# Tuning a nanobody against an eL8/eL30/eS12/Gadd45 domain protein

The target is a ribosomal protein eL8/eL30/eS12/Gadd45 domain-containing protein from Selenomonadaceae.

Target sequence, possibly a single domain: MDARMESRIENLLSMAARARRIVSGAFMAEETLRKGRGKYLLLAADAAEETKRKFLDMAERDRVPHVELMTTERLGRCLGKEYRAVAVLIDSGFAERLGAYLHEISTGVD

Starting nanobody, numbered sequentially along the chain: EVQLVESGGGVVQPGGSLRLSCVASRIRLRNYITAWYRQTPGNQRDWLATIISAAQTYYADSVKGRFTVSRDNAKNTVYLQMNSLRPEDTALYYCRDVYQGYWGQGTLVTVSS

A model of the two together, with the target as the first chain:
């Protein structure tokens, strides 16, 4: 992934964290999805396989957009934590912006 | 090493259909962003379609309504269904894992009468 686009995604997640529009950690993420409040699921690439399977199955069942990005260390850092395997955006504006960034990456070619 | 392999290309008449497949090894496509591109000689690769999740697909204007991207998670495969094919769709077609930057080798589609 382009380093500039990676930075833009990290900044978006940091802004969402400061605005309290993203929850993280397995317990909070599960409760958020179960209550129908999740707008975008994020999984760290190095998260445990069982954790990824659980949350992917939940998101797919409820048609919540999802993507695997970053390491647990980097995702945690964006959110003001040390490590985070899972996070869920709870704001449609931030979720739409994330989707737009991910789409923009795909339209570029080297 | 991550590998993407396209298949399903061939020769078809105008108005025909083809279904391309992109099979991945050593990554699970359900977790990532997969996109389709095509290239004619002497030109850059043109973006065609992207799938982020079953609910998030995007298409270039030139193929919207004719092409559909989808994913089968059990087979770790992304598809491009191409309908109403035209001679200008003749190209080498590639899939790409957008986040990691991996490309496939390409599969040739020829549309001619």
């Amino acid at each position: 992934m382009d380093a500039r686009m990676e930075s833009r995604i990290e900044n978006l997640l940091s802004m969402a964290a400061r605005a309290r529009r993203i929850v993280s950690g397995a317990f909070m993420a599960e409760e958020t999805l179960r209550k129908g409040r999740g707008k975008y699921l994020l999984l760290a690439a190095d998260a445990a396989e069982e954790t990824k399977r659980k949350f992917l199955d939940m998101a797919e069942r409820d048609r919540v957009p999802h993507v695997e990005l970053m390491t647990t260390e980097r995702l945690g850092r964006c959110l003001g934590k040390e490590y985070r395997a899972v996070a869920v955006l709870i704001d449609s504006g931030f979720a739409e912006r994330l989707g737009a960034y991910l789409h923009e990456i795909s339209t570029g070619v080297d | 090493e991550v590998q993407l392999v396209e298949s399903g290309g061939g020769v078809v008449q105008p108005g025909g259909s083809l279904r391309l497949s992109c099979v991945a090894s050593r990554i699970r496509l359900r977790n990532y962003i997969t996109a389709w591109y095509r290239q004619t000689p002497g030109n850059q690769r043109d973006w065609l379609a992207t799938i982020i999740s079953a609910a998030q697909t995007y298409y270039a204007d030139s193929v919207k309504g004719r092409f559909t991207v989808s994913r089968d998670n059990a087979k770790n495969t992304v598809y491009l269904q191409m309908n109403s094919l035209r001679p200008e769709d003749t190209a080498l077609y590639y899939c790409r894992d957008v986040y990691q930057g991996y490309w496939g080798q390409g599969t040739l589609v020829t549309v001619s009468s």

All structures and binding outcomes here are computed, and none has been checked by experiment.

## 1. Y58L

The starting nanobody is the first parent, and its Tyr58, in CDR2, rests against the target's helical His103. Would Y58L hurt its predicted grip?

Yes, severely. The variant has no reliable modelled pose, so its contacts are unknown. Leucine may be a poor replacement for a flat ring beside histidine.

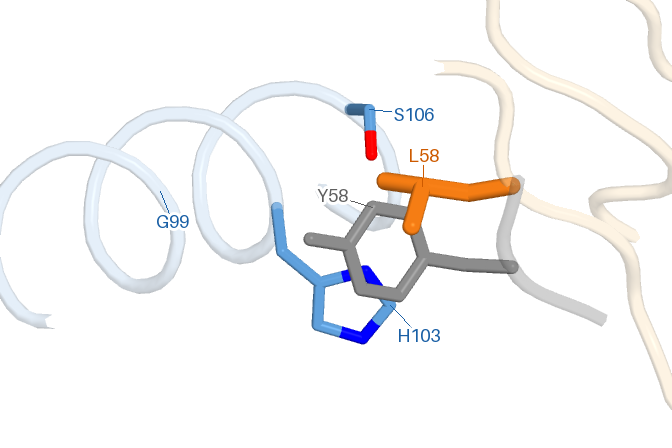
Y58L beside target Gly99, His103 and Ser106, with the old side chain gray, the new one orange and target residues blue. Here and below, any dashes link polar atoms that lie close in one sampled model; the text goes by what most predictions agree on, which may be fewer bonds.

## 2. A35R/V98E

The binder's Ala35 in CDR1 grazes target Ser106, while its Val98 in CDR3 sits against target Ile105 and Ser106. What is the expected outcome of A35R/V98E?

Probably much weaker binding, with no dependable pose. Both substitutions bring longer, charged side chains to an uncharged patch, and either could be responsible.

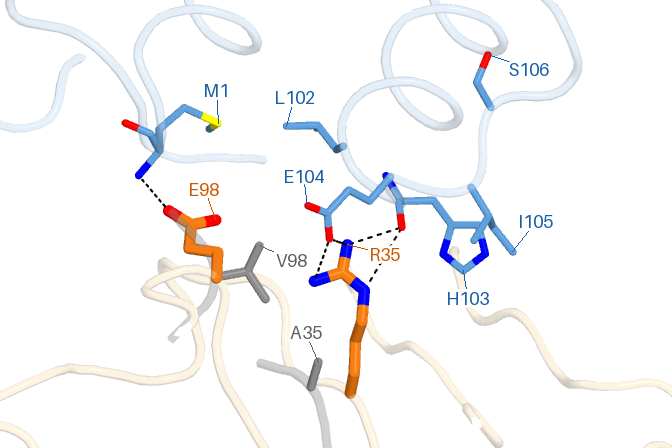
A35R/V98E near target Ile105 and Ser106.

## 3. I52V/Y58S

In CDR2, binder Ile52 lightly brushes target Tyr40, His66, Gly99, Leu102 and His103, and binder Tyr58 leans on that same His103. Should we expect I52V/Y58S to boost binding?

No, expect a steep decline. The model cannot place this variant with confidence. Losing the ring is a plausible cause, given Y58L, though the shorter valine may contribute.

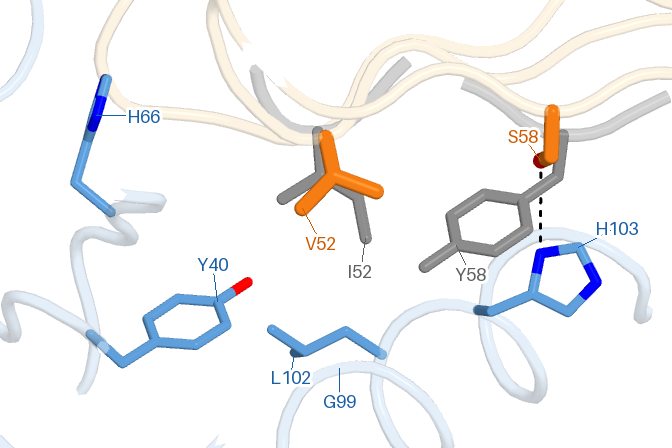
I52V/Y58S near target Tyr40, Leu102 and His103.

## 4. I52H/Y99D

Binder Ile52 makes only light contacts. Binder Tyr99, in CDR3, lies against target Met1 and Leu69 and hydrogen-bonds to the backbones of Met1 and Met70. Would you keep I52H/Y99D or drop it?

Drop it, because predicted binding suffers badly and the pose is uncertain. Both substitutions put more polar groups near hydrophobic target residues, but their effects cannot be separated.

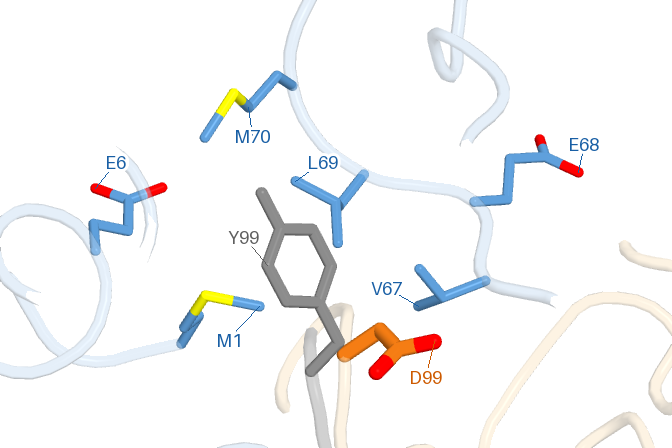
Y99D near target Met1, Leu69 and Met70.

## 5. S53T

Binder Ser53, in CDR2, just reaches target Pro65 and His66. How might S53T affect recognition of the target?

Predicted recognition suffers. Threonine keeps the hydroxyl and adds a methyl group that might crowd the site, but no trustworthy pose is available to confirm this.

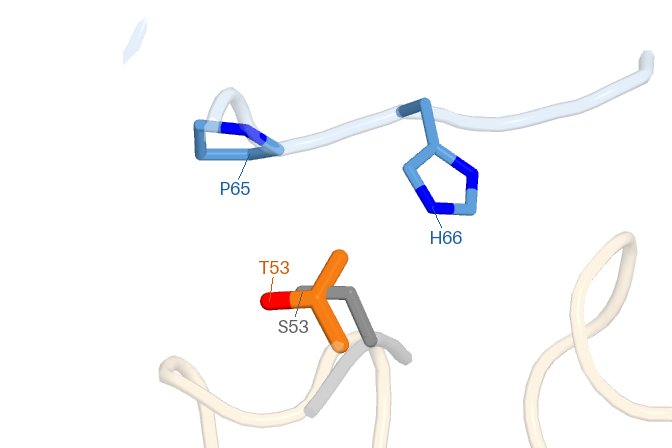
S53T beside target Pro65 and His66.

## 6. R30K/Q56R

Binder Arg30, in CDR1, lies along target Leu56 and forms salt bridges with Asp57 and Glu60. Binder Gln56, in CDR2, touches target Pro65 and Tyr40, hydrogen-bonding to the latter. What does R30K/Q56R do to the modelled strength of the complex?

It weakens it greatly, leaving the pose unresolved. Lysine has fewer hydrogen-bond donors than arginine, and arginine is bulkier than glutamine, so either change could matter.

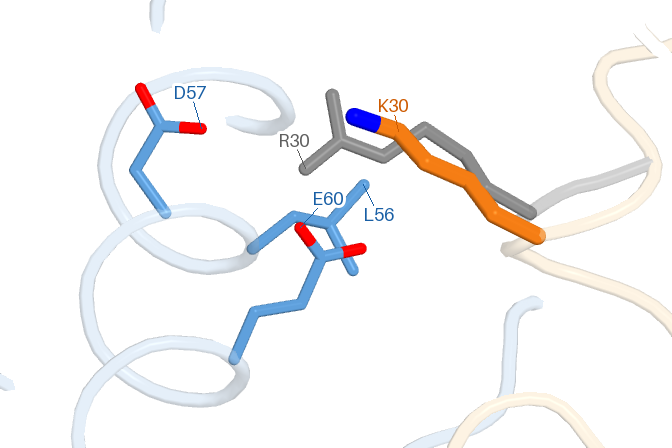
R30K beside target Leu56, Asp57 and Glu60.

## 7. I52V/Y99R

I52V/Y99R shortens the binder's lightly engaged Ile52 and replaces its ring beside target Met1 and Leu69. Would this hurt the predicted grip?

Yes, it would loosen it, and no reliable pose emerges. A charged group may suit those hydrophobic neighbors poorly, though valine could share the blame.

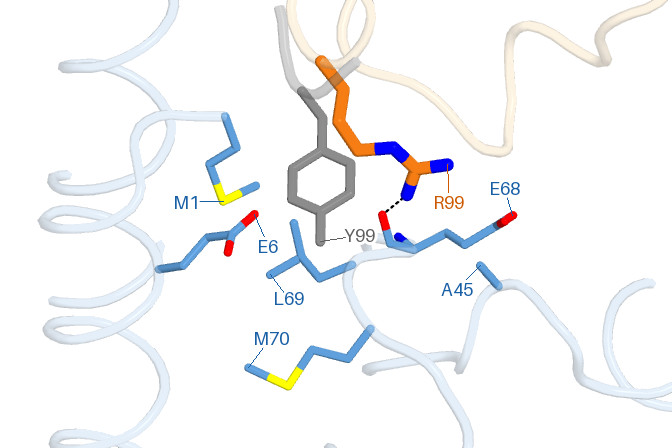
Y99R near target Met1, Glu6 and Leu69.

## 8. R28D

Binder Arg28, in CDR1, has no consistent contact with the target. What outcome is expected from R28D?

Probably diminished binding, with an uncertain pose. The contacts do not explain this, although aspartate might be repelled by the target's nearby Glu49.

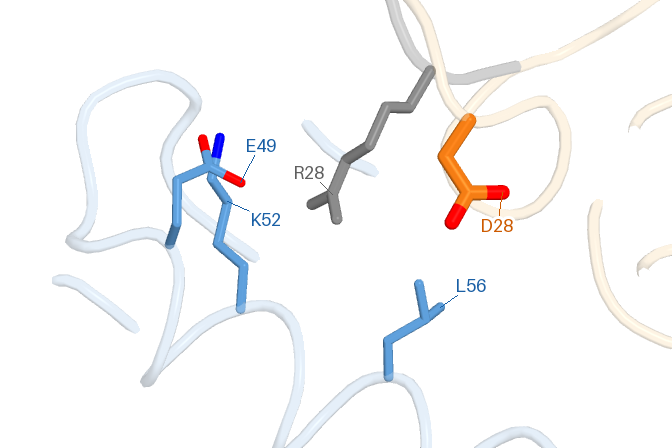
R28D near target Glu49, Lys52 and Leu56.

## 9. I52Y

Binder Ile52 skims several target residues, including Tyr40, Leu102 and His103. Should we expect I52Y to boost binding?

No, a decline is predicted, and the variant cannot be positioned reliably. Light contact need not mean spare room, and a ring may be too large here.

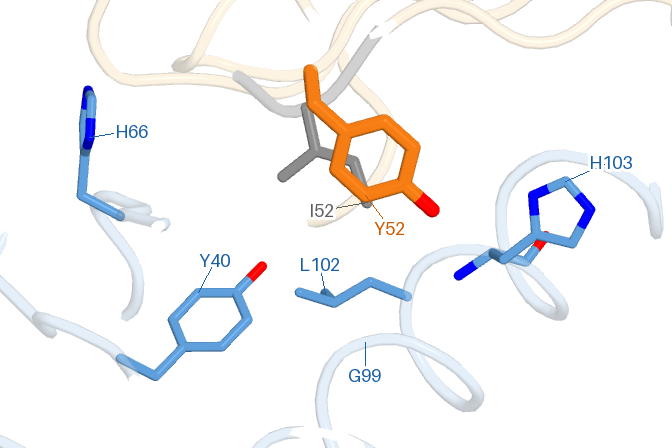
I52Y among target Tyr40, His66, Leu102 and His103.

## 10. N31A/G101N

Binder Asn31, in CDR1, touches the target's strand residue Glu68 and makes two kinds of hydrogen bond with it, one purely between backbones. Binder Gly101, in CDR3, has no steady contact. Would you keep N31A/G101N or drop it?

Keep it, as predicted binding improves greatly, making this the new parent. Binder Ala31 retains only the backbone bond and nestles against target Leu56 and Glu68. Binder Asn101 makes no lasting contact, while binder Arg96 gains one with target Val109. Asparagine's amide at position 31 seems dispensable, but neither substitution can take sole credit.

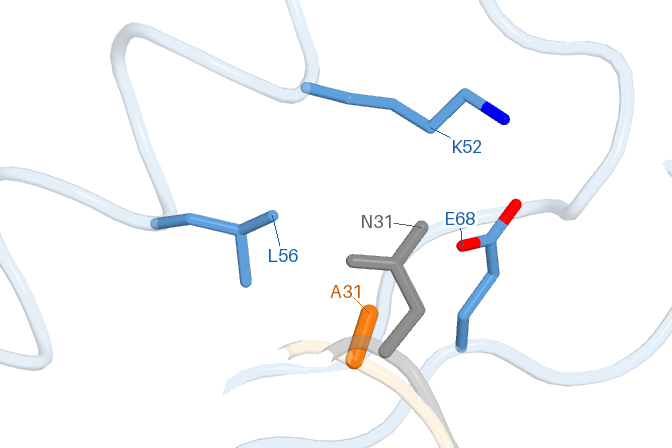
N31A beside target Leu56 and Glu68.

## 11. A31G

The parent's Ala31 touches target Leu56 and Glu68 and shares a backbone hydrogen bond with Glu68. How might A31G affect recognition?

Predicted recognition improves greatly, and this variant becomes the parent. Binder Gly31 keeps just the backbone bond. Binder Arg28 gains a salt bridge with target Glu68, despite approaching the like-charged Lys52, and binder Tyr32 reaches target Ala45. Binder Gln56 stops packing against target Tyr40, and binder Asn73 loses its bond to target Glu60. Glycine may let CDR1 settle more comfortably against the strand.

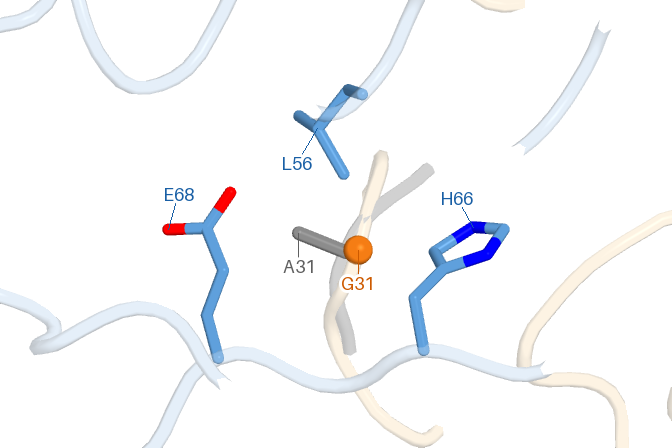
A31G beside target Leu56 and Glu68.

## 12. A55P/Q100R

Binder Ala55, in CDR2, grazes target Arg63, and binder Gln100, in CDR3, grazes target Met1. What does A55P/Q100R do to the modelled strength of the complex?

It strengthens it, so both substitutions pass into the parent. Binder Pro55 still only grazes target Arg63, and binder Arg100 has no steady partner. Elsewhere, binder Ser53 meets target His66, and the Gln56 and Asn73 contacts just lost return. Binder Tyr32 leaves target Ala45, and binder Gln56 loses a bond to the target's His66 backbone. Proline might stiffen CDR2, or arginine might complement the target's acidic surface.

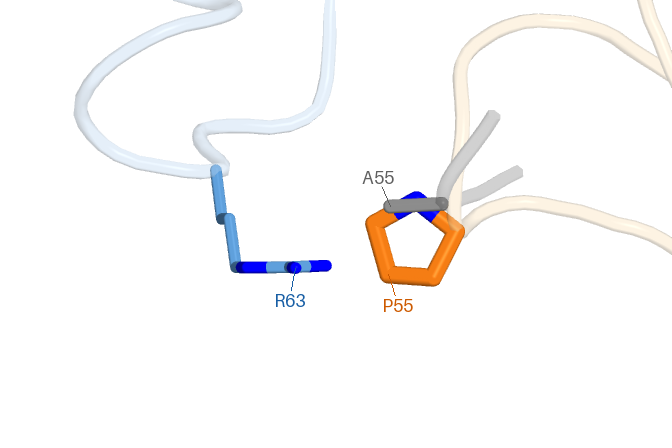
A55P beside target Arg63.

## 13. R30K

Binder Arg30 still lies along target Leu56 and pairs with Asp57 and Glu60. Would R30K alone hurt the predicted grip?

Yes, it would weaken binding in the model. Lysine keeps the same partners and both salt bridges, so the contacts do not explain the loss. Arginine's broad guanidinium group may span two carboxylates better.

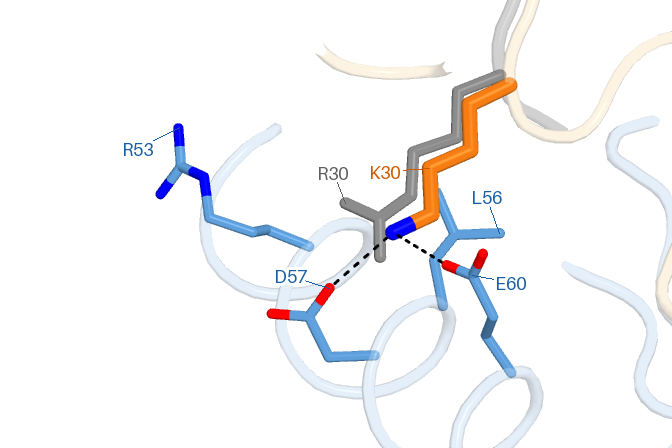
R30K near target Arg53, Leu56, Asp57 and Glu60.

## 14. Y58H/Y99R

In this parent, Tyr58 rests against target His103 and hydrogen-bonds to the target's Gly99 backbone. Binder Tyr99 touches target Met1, Glu6 and Leu69, bonding to Glu6 and the Met70 backbone. What is the expected outcome of Y58H/Y99R?

Probably diminished binding. Binder His58 still meets target His103, and binder Arg99 still meets target Met1 and Leu69, but those hydrogen bonds all disappear. Their loss may explain the decline, though neither position is isolated.

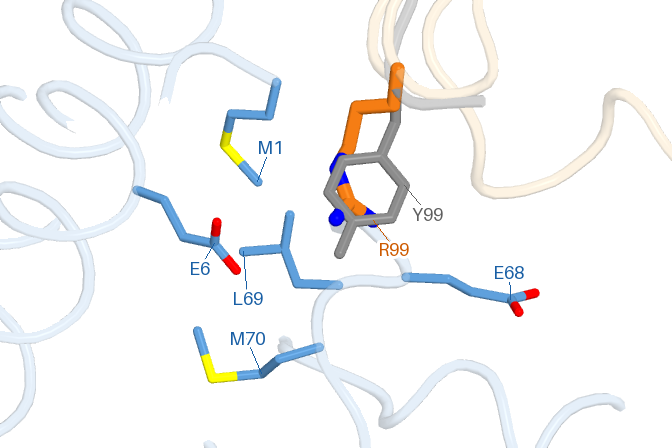
Y99R beside target Met1, Glu6, Leu69 and Met70.

## 15. Y32S

Binder Tyr32, in CDR1, lies against target Glu68 and hydrogen-bonds to it. Should we expect Y32S to boost binding?

No, expect little change. Binder Ser32 has no steady contact, and binder Arg96 loses its bond to the target's Asp110 backbone. These interactions apparently add little, and the parent stays.

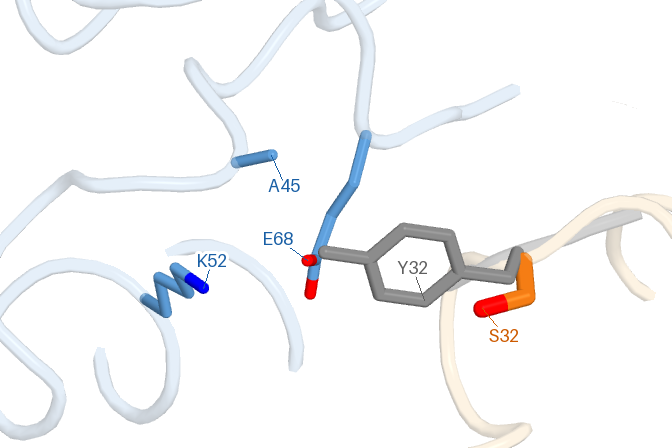
Y32S near target Ala45, Lys52 and Glu68.

## 16. G31S/T57L

Binder Gly31 shares a backbone bond with target Glu68, while binder Thr57, in CDR2, has no consistent partner. Would you keep G31S/T57L or drop it?

Either way, predicted binding hardly shifts, so the parent remains. Binder Ser31 keeps the backbone bond, adds another to target Glu68 and touches Leu56, while binder Leu57 stays unengaged. Binder Arg28 moves away from target Glu68 and Lys52, and binder Ile52 loses target Val67. Gains and losses may cancel.

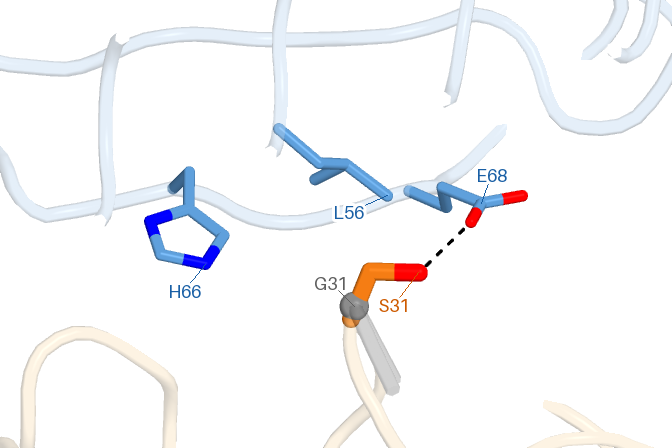
G31S beside target Leu56 and Glu68.

## 17. I33L/Y99L

Binder Ile33, in CDR1, sits against target Val67 and Leu102. Binder Tyr99 contacts target Met1, Glu6, Leu69 and Met70. How might I33L/Y99L affect recognition?

Predicted recognition looks essentially the same, and the parent is retained. Binder Leu33 keeps only target Leu102, and binder Leu99 keeps only target Met1, adding a backbone bond to it. Binder Arg96 loses its bond to target Asp110. Hydrophobic character may suffice here, which suggests that Tyr99's side-chain hydrogen bonds are not essential.

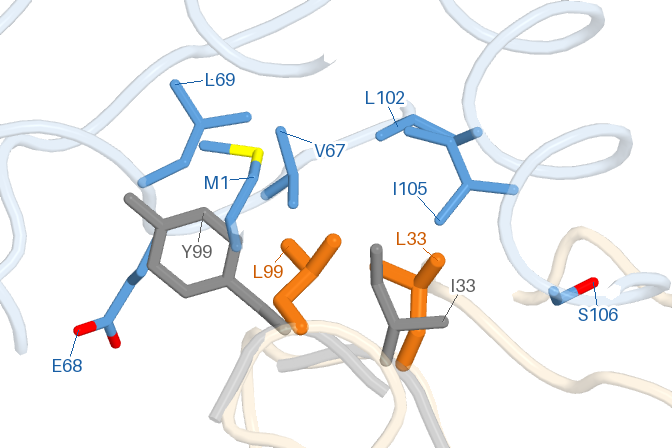
I33L/Y99L near target Met1, Val67, Leu69 and Leu102.

## 18. G31Y

Binder Gly31 holds target Glu68 through its backbone alone. What does G31Y do to the modelled strength of the complex?

It weakens it sharply. Binder Tyr31 keeps that bond, touches target Leu56 and Glu68, and hydrogen-bonds to Glu49. However, binder Arg28 loses its salt bridges with target Glu49 and Glu68 and moves away from Lys52. The bulky ring probably displaces it.

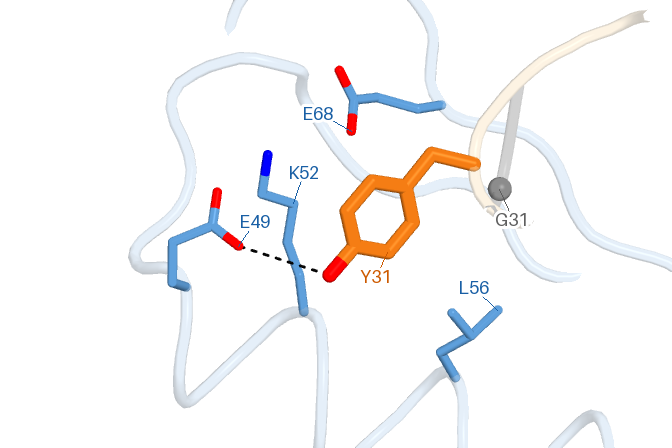
G31Y among target Glu49, Lys52, Leu56 and Glu68.

## What this target wants from a binder

The best design is variant 12, carrying N31G/A55P/Q100R/G101N. It has a confidently modelled interface and far better predicted binding than the starting nanobody.

Final sequence: EVQLVESGGGVVQPGGSLRLSCVASRIRLRGYITAWYRQTPGNQRDWLATIISAPQTYYADSVKGRFTVSRDNAKNTVYLQMNSLRPEDTALYYCRDVYRNYWGQGTLVTVSS

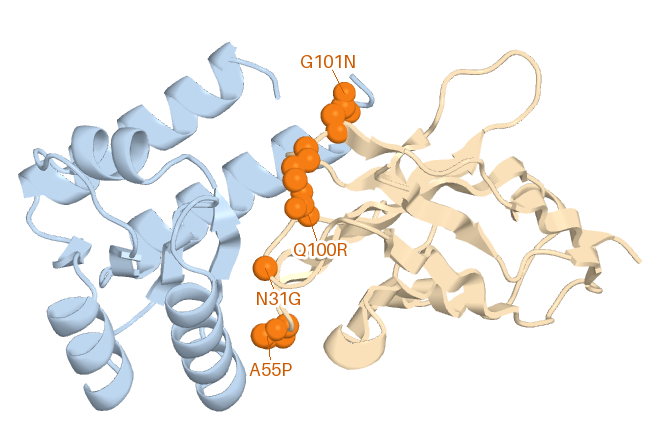
The final complex, with the target pale blue, the binder pale orange and side chains that differ from the start as orange spheres.

The predictions favor arginines at binder positions 28 and 30, the first facing target Glu49 and Glu68, the second Asp57 and Glu60. Position 31 bonds to the target's Glu68 backbone and does well as glycine, with serine tolerated alongside T57L. Size alone is not the whole explanation, since alanine fares much worse than glycine.

Against the target's C-terminal helix, the models favor keeping binder Tyr58 beside His103, Ile52 beside Leu102 and Val98 beside Ile105. Binder Ser53 suits target His66, and hydrophobic side chains suit binder positions 33 and 99, while the Tyr32 ring appears optional. The binder's Tyr37, Trp47, Thr50, Arg96 and Trp103 also engage this helix and its tail but were never varied.

The predictions argue against bulk at binder positions 31 and 52, aspartate at 28, lysine at 30 and threonine at 53. Charges at 35, 98 or 99 also look risky, though they were tested only in pairs. Extra contacts alone do not make a design better, as Tyr31 adds several and predicted binding still falls sharply.